# Nanobody substitutions against the kinase RsbW

The target is RsbW, a serine/threonine-protein kinase from Paracoccus, shown as a sequence that may cover just one domain.

Target sequence: MSRTEFTIRATLEEVDGLSRSLADLARPCLPAEKLVGLEIAVAEALNNVVLHGYKGREGTISAALVIRDAAVTVEIRDRGQRVPEGALAAARSLDDLDPLVESGRGLGLIAGLSDRLDYDSGPDGNRLTLEFDRQDAAA

Starting nanobody (VHH): QVQLVESGGGLVQVGGSLRLSCVVSGSAFGLARVGWYRQAPGKRREMVADIYSIGVTGYAGSVKGRFTISRDNAKKTSYLQMNNVKPEDTGVYYCRLKSFETYWGQGTQVTVSS

Folding the sequences together gives this model.
Amino acid sequence: MSRTEFTIRATLEEVDGLSRSLADLARPCLPAEKLVGLEIAVAEALNNVVLHGYKGREGTISAALVIRDAAVTVEIRDRGQRVPEGALAAARSLDDLDPLVESGRGLGLIAGLSDRLDYDSGPDGNRLTLEFDRQDAAA
Amino acid sequence: QVQLVESGGGLVQVGGSLRLSCVVSGSAFGLARVGWYRQAPGKRREMVADIYSIGVTGYAGSVKGRFTISRDNAKKTSYLQMNNVKPEDTGVYYCRLKSFETYWGQGTQVTVSS
Repeated sequence: MSRTEFTIRATLEEVDGLSRSLADLARPCLPAEKLVGLEIAVAEALNNVVLHGYKGREGTISAALVIRDAAVTVEIRDRGQRVPEGALAAARSLDDLDPLVESGRGLGLIAGLSDRLDYDSGPDGNRLTLEFDRQDAAA
Repeated sequence: QVQLVESGGGLVQVGGSLRLSCVVSGSAFGLARVGWYRQAPGKRREMVADIYSIGVTGYAGSVKGRFTISRDNAKKTSYLQMNNVKPEDTGVYYCRLKSFETYWGQGTQVTVSS
């Protein structure tokens, strides 16, 4: 098991660099299609924190990449505005045509690109956890 | 509620072709990952192919070059084109939809005969 941590300013430029660093660390550990999924999911998640969490205000993003035998985990933490409850509910909705929650569509994309997604928000800030299985297991 | 309905299974001769379909209702299909899995008698269910919302595909080594997965988001449908089938392709084929949750269809039987 290894754990690599990063802390950056919440800007689009710095999230681009962080996304690349996380993908580079994961590259030897995942099948090619899973790595593409990780790259896009992480970029979407980090962009959401900058654009919707901080909305142009200053802030910090912390991330960790954890490599274990069975899976790669990405943790993303911020102190910006949480994902609204309505956006979370819409992201879990069975209706593809709900135009009311734009940020919920991003979580839906991330959920389909990852093997597991957990989102937690509290007094200490927000945490998104994405997990990618290193090998496809039988269902 | 999410429902997945597979169709297109049946009897096919060795070397032949078959096209399976999976129609999905009640979900955000366009954002989900779709997969096809199969289970032969006495064996574990194994991944055959998957296709991500962004169009990237993955295949089991045993079917690469012979099977093709595709999706039509407008019809909320995934297809598995099975070409040059072999006896070991016999089994029940299941459609899998992954978003926040994982959903399975009921399966469609494929039997390869000589």

Numbering runs sequentially along each chain, without an antibody scheme. The site on the target includes a helical patch around E33, K34 and V36, the stretch from A91 to D95, the helix from L107 to L113 with the strand that follows, and a loop carrying D136. All structures and binding effects here come from computation, with nothing measured.

In the starting design, the binder's CDR1 and CDR3 meet the target's L107–L113 helix and its surroundings, while CDR2 faces target E33 and L113. Each candidate is made from the template, the best design so far, and compared with it. Substitutions always refer to the binder.

## L31I + S53D + Y103W

L31I + S53D + Y103W ranks far worse than the starting design, which remains the template. In CDR1, L31 rests on target R105, G108 and L109, whereas I31 meets target L94 instead, as does the new W103 in CDR3. Position 53 only grazes the target either way, but neighboring I54 loses target L113. The added packing around L94 may not make up for leaving the helix.

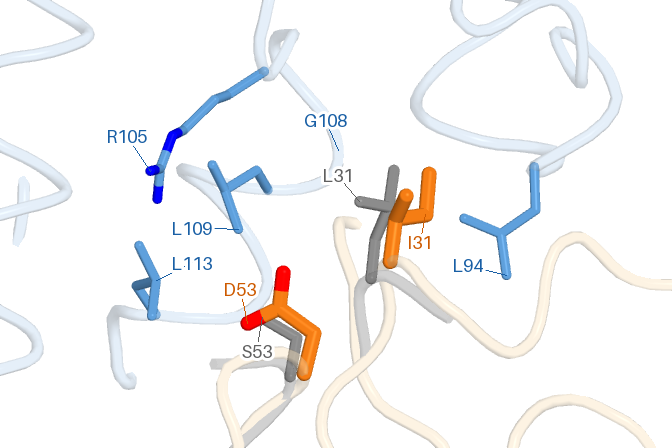
L31I and S53D near target L94, R105, G108, L109 and L113, with old side chains gray, new ones orange and target residues blue. Throughout, dashed lines are the polar contacts of just the one model drawn; some don't hold up in repeat predictions, and the text doesn't count them.

## A28I + Y52K + E101K

With A28I + Y52K + E101K, predicted affinity is much lower, and the template stays. No reliable pose emerges, so only the old contacts offer clues. Y52 in CDR2 lies against target E33 and L113, and E101 in CDR3 forms a salt bridge with target R92. The lysines remove an aromatic surface and reverse a paired charge, either of which could be costly.

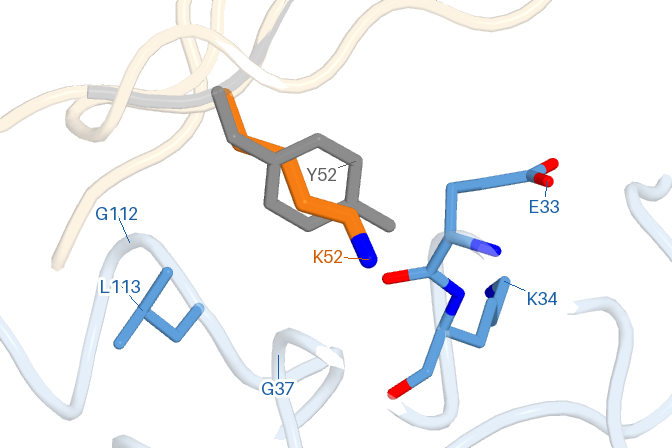
Y52K near target E33, K34 and L113, with the variant overlaid on the earlier pose.

## A28Q + F29L + L31H

A28Q + F29L + L31H, all in CDR1, is predicted to bind better and becomes the template. H31 keeps the contact with target G108 and L109 but lets go of R105. Q28 only brushes the target's L94–D96 loop, L29 lacks the hydrogen bond that F29 makes to target D96 through its backbone, and binder S27 settles against target L94. These small shifts do not clearly explain the gain.

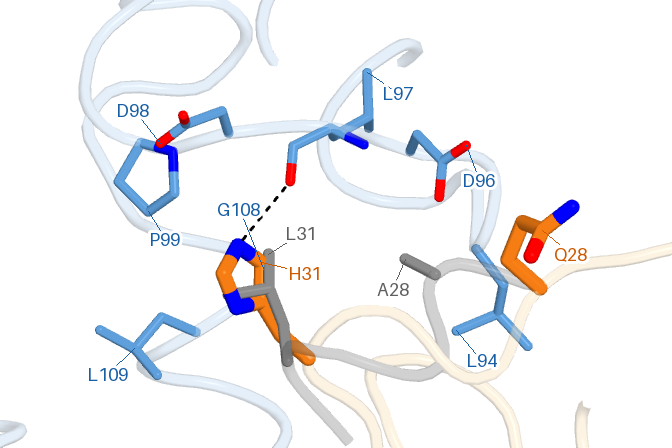
L31H and A28Q beside target L94, D96, G108 and L109.

## S27L + G58L + Y103F

S27L + G58L + Y103F is a poorer predicted binder and is set aside. L27 touches target L94 just as serine does, and F103 has no stable contact. In CDR2, L58 reaches target E33, while binder Y52 loses it. A leucine offers that carboxylate neither a charge nor a hydrogen bond, so the exchange may be a poor one.

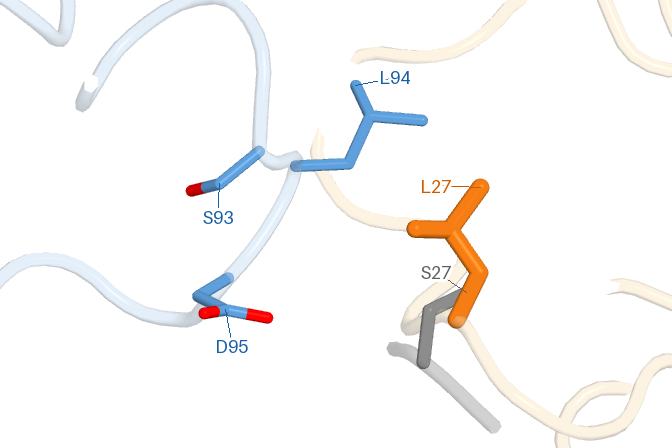
S27L beside target S93, L94 and D95.

## R33N + S53A + G58L

R33N + S53A + G58L ranks worse, leaving the template unchanged. The binder's R33, in CDR1, forms a salt bridge with target D115 and hydrogen bonds to the backbone of target G112, L113 and S114. The shorter, neutral asparagine holds only G112. The pose shifts, with L58 lying on target E33 and V36, A53 standing clear and binder I54 leaving target L113. Losing the arginine's network is a plausible cause.

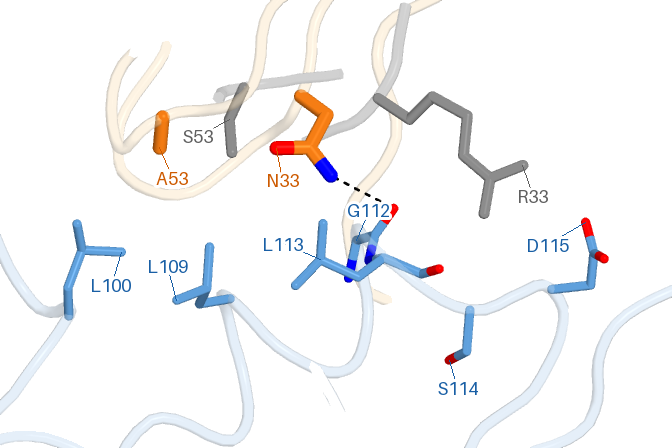
R33N and S53A near target G112, L113, S114 and D115.

## R33N + F100W + E101Q

R33N + F100W + E101Q is predicted to bind more weakly and is not kept. In CDR3, W100 occupies the same pocket as F100, lined by target A91, R92, L107, A111 and L117, and its larger ring finds no new partner. N33 and Q101 make only glancing contact, so the salt bridges to target D115 and R92 both disappear. Those losses may matter more than the ring size.

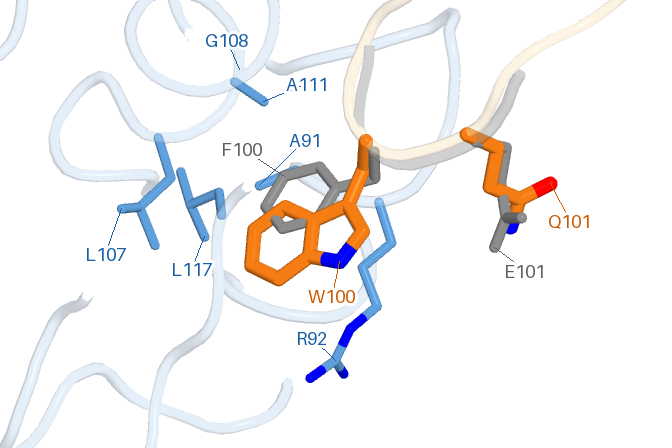
F100W and E101Q among target A91, R92, L107, A111 and L117.

## Q28I + H31L + V56L

Predicted affinity is much lower for Q28I + H31L + V56L, so the template holds. I28 stays peripheral, and L56 in CDR2 adds target V36 to its contact with E33. L31 keeps target G108 but trades L109 for D96. Binder R33 and K98 also lose some hydrogen bonds to the target backbone at G112–S114, which suggests that the more hydrophobic loops sit less well against the end of the helix.

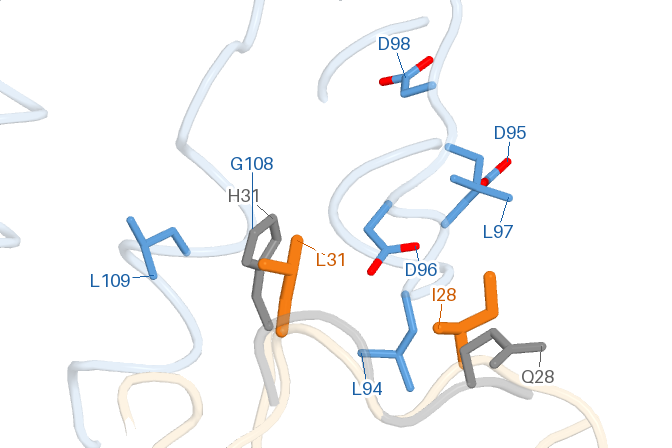
H31L and Q28I near target L94, D96, G108 and L109.

## R33G + Y52F + S99M

R33G + Y52F + S99M ranks far below the template and is dropped. Its placement is too uncertain for new contacts to be read. Glycine removes the side chain that pairs with target D115, F52 lacks the tyrosine hydroxyl, and methionine adds bulk where S99 in CDR3 skims target L94 and the helix. The missing arginine is a likely contributor, though it is not tested alone.

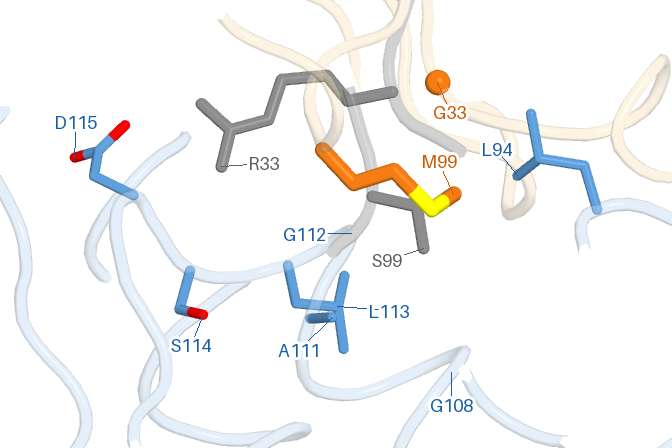
S99M and R33G near target L94, G108, G112 and D115, with the variant overlaid on the earlier pose.

## Q28Y + L29R + G58R

Q28Y + L29R + G58R is predicted to bind far worse, and the template is retained. Q28 and L29 only graze the target around L94, as G58 does at target E33. All the replacements are bulky and two add positive charge, but without a dependable pose the loss cannot be traced to any of them.

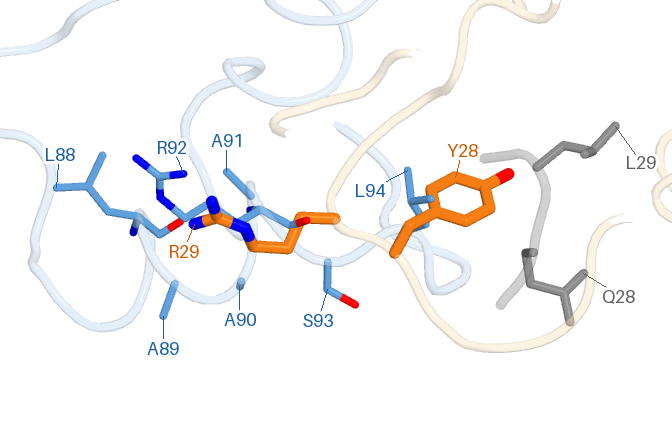
Q28Y and L29R near target L88 to L94, with the variant overlaid on the earlier pose.

## V56H + G58R + S99L

V56H + G58R + S99L is predicted to bind more tightly and takes over as the template. R58 lies along target E33 and K34 and forms a salt bridge with target D136, despite the like charge of K34 nearby. H56 rests on target V36, where valine meets E33. L99 turns the serine's light touch into packing against target L94, G108 and A111.

The new ion pair and the fuller packing are both plausible sources of the gain. G58R also appears in the preceding candidate, so its effect is either outweighed there or dependent on its companions.

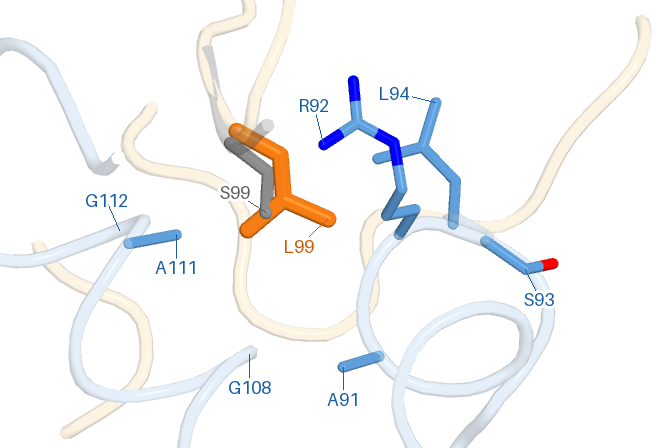
S99L among target L94, G108, A111 and G112.

## R33K + L97A + F100Y

R33K + L97A + F100Y is a much poorer predicted binder and is not carried forward. The complex cannot be placed with confidence. Lysine keeps the charge that pairs with target D115 but has fewer hydrogen-bond donors than arginine. Alanine shortens binder L97, a CDR3 residue resting on target L94, and tyrosine brings a hydroxyl to the largely nonpolar F100 pocket. Any of these could contribute.

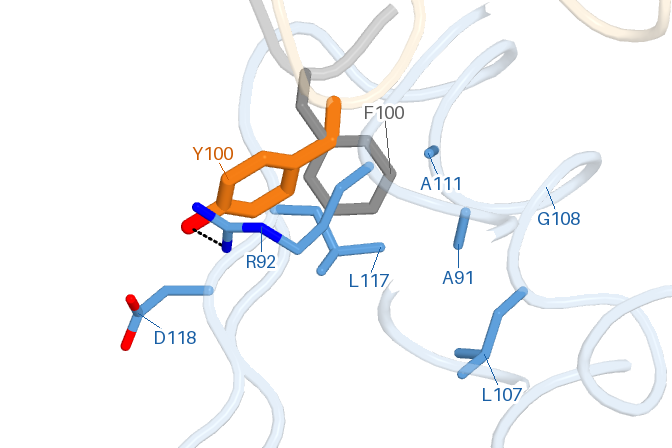
F100Y near target A91, R92, L107, A111 and L117.

## Q28G + A32G + L99H

Q28G + A32G + L99H ranks better, making it the new template. H99 keeps the leucine's contacts, adds target R92 and forms a hydrogen bond to the backbone of target G108. Its ring can both pack and bond, which seems to suit a helix face left open by glycine.

In CDR1, G28 gives up the glutamine's contacts with target D95 and L97 for a main-chain hydrogen bond with target L94, while position 32 remains marginal. Binder F100 picks up target L107 again, and binder R33 loses its bond to target G112. No single substitution can take the credit.

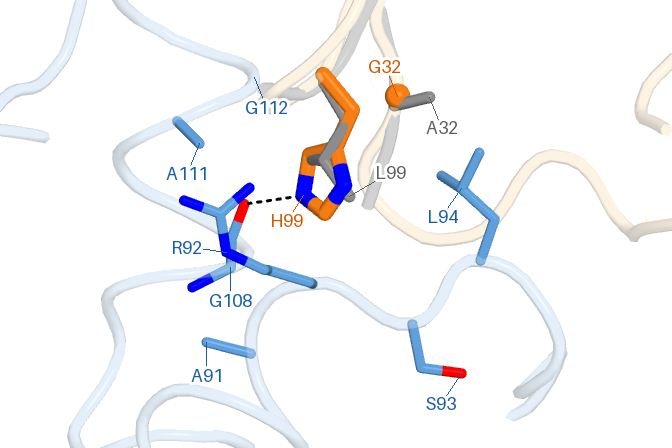
L99H and A32G near target R92, L94, G108 and A111.

## S27N + H31S + H99Q

S27N + H31S + H99Q is predicted to bind far more weakly, and the template stands. N27 gains hydrogen bonds to the backbone of target L94 and D95. However, S31 hardly reaches target G108 and L109, and Q99 keeps the bond to G108 while losing target R92 and A111. Hydrogen bonds apparently cannot replace the packing of the two rings.

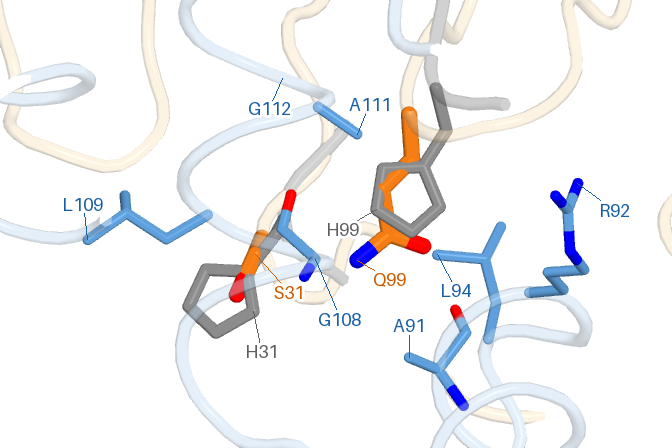
H99Q and H31S near target R92, G108, L109 and A111.

## G28D + Y52L + L97F

G28D + Y52L + L97F ranks far worse and is discarded. No trustworthy pose is available to explain why. Aspartate puts a charge where G28 bonds to target L94, close to an already acidic loop. Leucine removes the Y52 ring from target L113, and phenylalanine enlarges a residue that only brushes target L94.

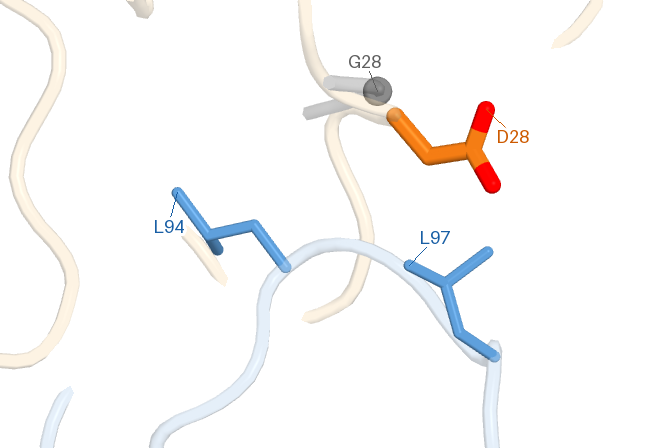
G28D beside target L94 and L97.

## G26H + H99M + F100E

For G26H + H99M + F100E, predicted affinity is far lower, and the template is unchanged. The binding mode is again unresolved. G26 in CDR1 has no lasting contact to lose, but methionine cannot reproduce the histidine ring's hydrogen bonding. Glutamate replaces the ring that lies against target A91, L107 and A111, where burying a charge is probably costly even with target R92 nearby.

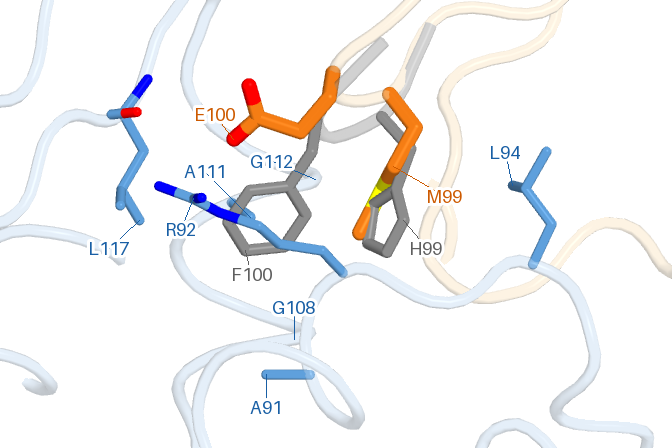
H99M and F100E near target A91, R92, G108, A111 and L117.

## G28T + H31L + K98R

G28T + H31L + K98R is predicted to bind worse and does not replace the template. T28 still bonds to the backbone of target L94, and L31 covers target G108 and L109 as histidine does. In CDR3, K98 bonds to the backbone of target A111 and S114, whereas R98 bonds to S114 and D115. The lysine may fit the helix end better, but such similar contacts leave the cause unclear.

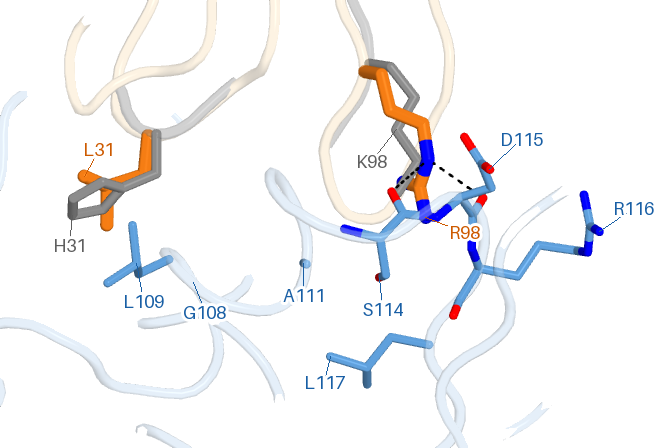
K98R and H31L near target G108, L109, A111, S114 and D115.

## L29F + H31L + H99Y

L29F + H31L + H99Y ranks below the template, which is kept. F29 has no stable partner, and L31 leaves target L109 to touch L94 and R105 alongside G108. Y99 bonds to the backbone of target A91 in place of G108 and loses L94. Binder R33 also loses its bond to target S114. The larger ring and altered CDR1 may together unsettle the fit along the helix.

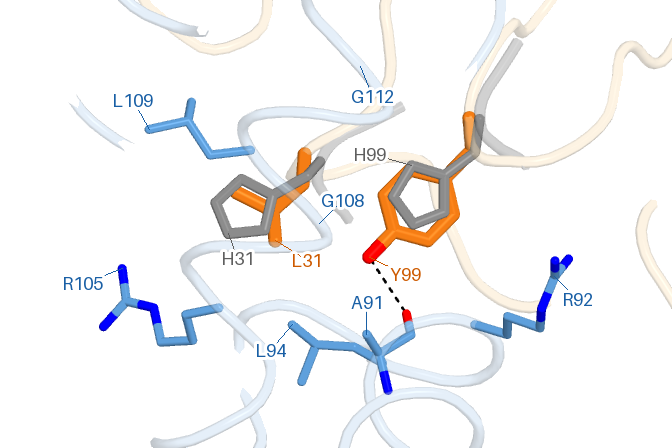
H99Y and H31L near target A91, R92, L94, R105, G108 and L109.

## L29F + H31L + R58G

L29F + H31L + R58G, a return to three starting residues, is a far poorer predicted binder and is not adopted. G58 gives up the salt bridge to target D136 and the packing on target E33 and K34, and binder D50 now sits near the like-charged E33. L31 adds target L94, while F29 only skims target D95. The preceding candidate shares both CDR1 substitutions and loses less, which suggests a role for R58, although the two also differ at position 99.

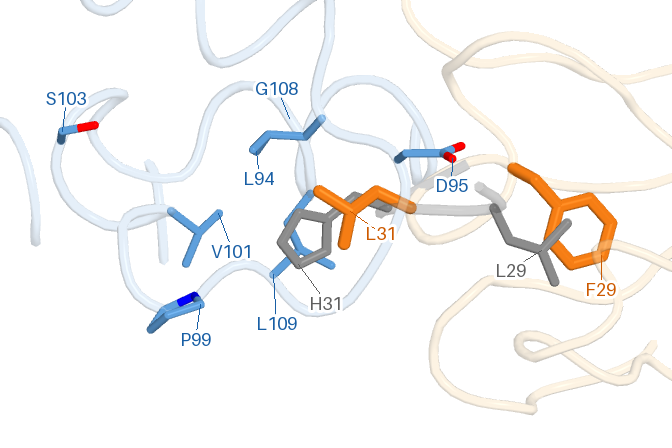
H31L and L29F near target L94, D95, G108 and L109.

## The best design and what the target favors

The best design is the template established by Q28G + A32G + L99H. Relative to the start it carries A28G + F29L + L31H + A32G + V56H + G58R + S99H. It ranks far better, and its interface is predicted with confidence.

Final sequence: QVQLVESGGGLVQVGGSLRLSCVVSGSGLGHGRVGWYRQAPGKRREMVADIYSIGHTRYAGSVKGRFTISRDNAKKTSYLQMNNVKPEDTGVYYCRLKHFETYWGQGTQVTVSS

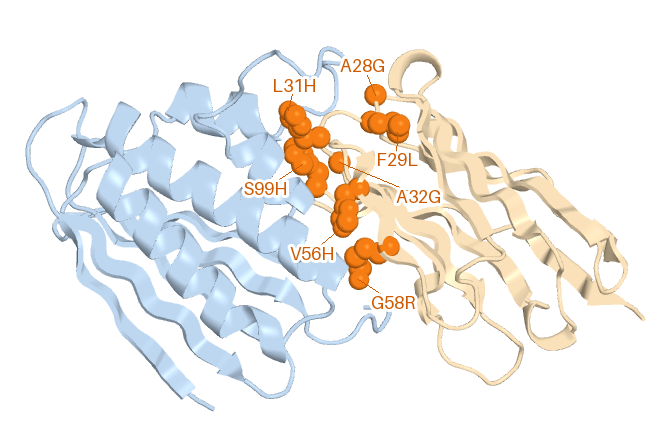
The whole final complex, with the target pale blue, the binder pale orange and side chains that differ from the start as orange spheres.

Because substitutions come in groups, preferences at single positions are inferences. The predictions favor rings along the target's L107–L113 helix: binder H31 on G108 and L109, H99 packing and hydrogen bonding at G108, and F100 against A91, R92, L107 and A111. Binder Y52 and I54 cover target L113. At the helix end, they favor the long, positive side chains of binder R33 and K98, which bond to the target backbone, with R33 also pairing with target D115.

Around this core, the best design uses binder R58 to pair with target D136, H56 to cover target E33 and V36, and a glycine at 28 whose backbone bonds to target L94. Framework residues contribute too, with binder K64 pairing with target E33 and binder Y37 and R45 resting on target A138.

The predictions argue against replacing binder R33, Y52 or F100, even with close relatives, and against giving up the histidines at 31 and 99, since every candidate that does so ranks worse. Extra contact with the target's L94 loop does not appear to compensate for a looser fit on the helix.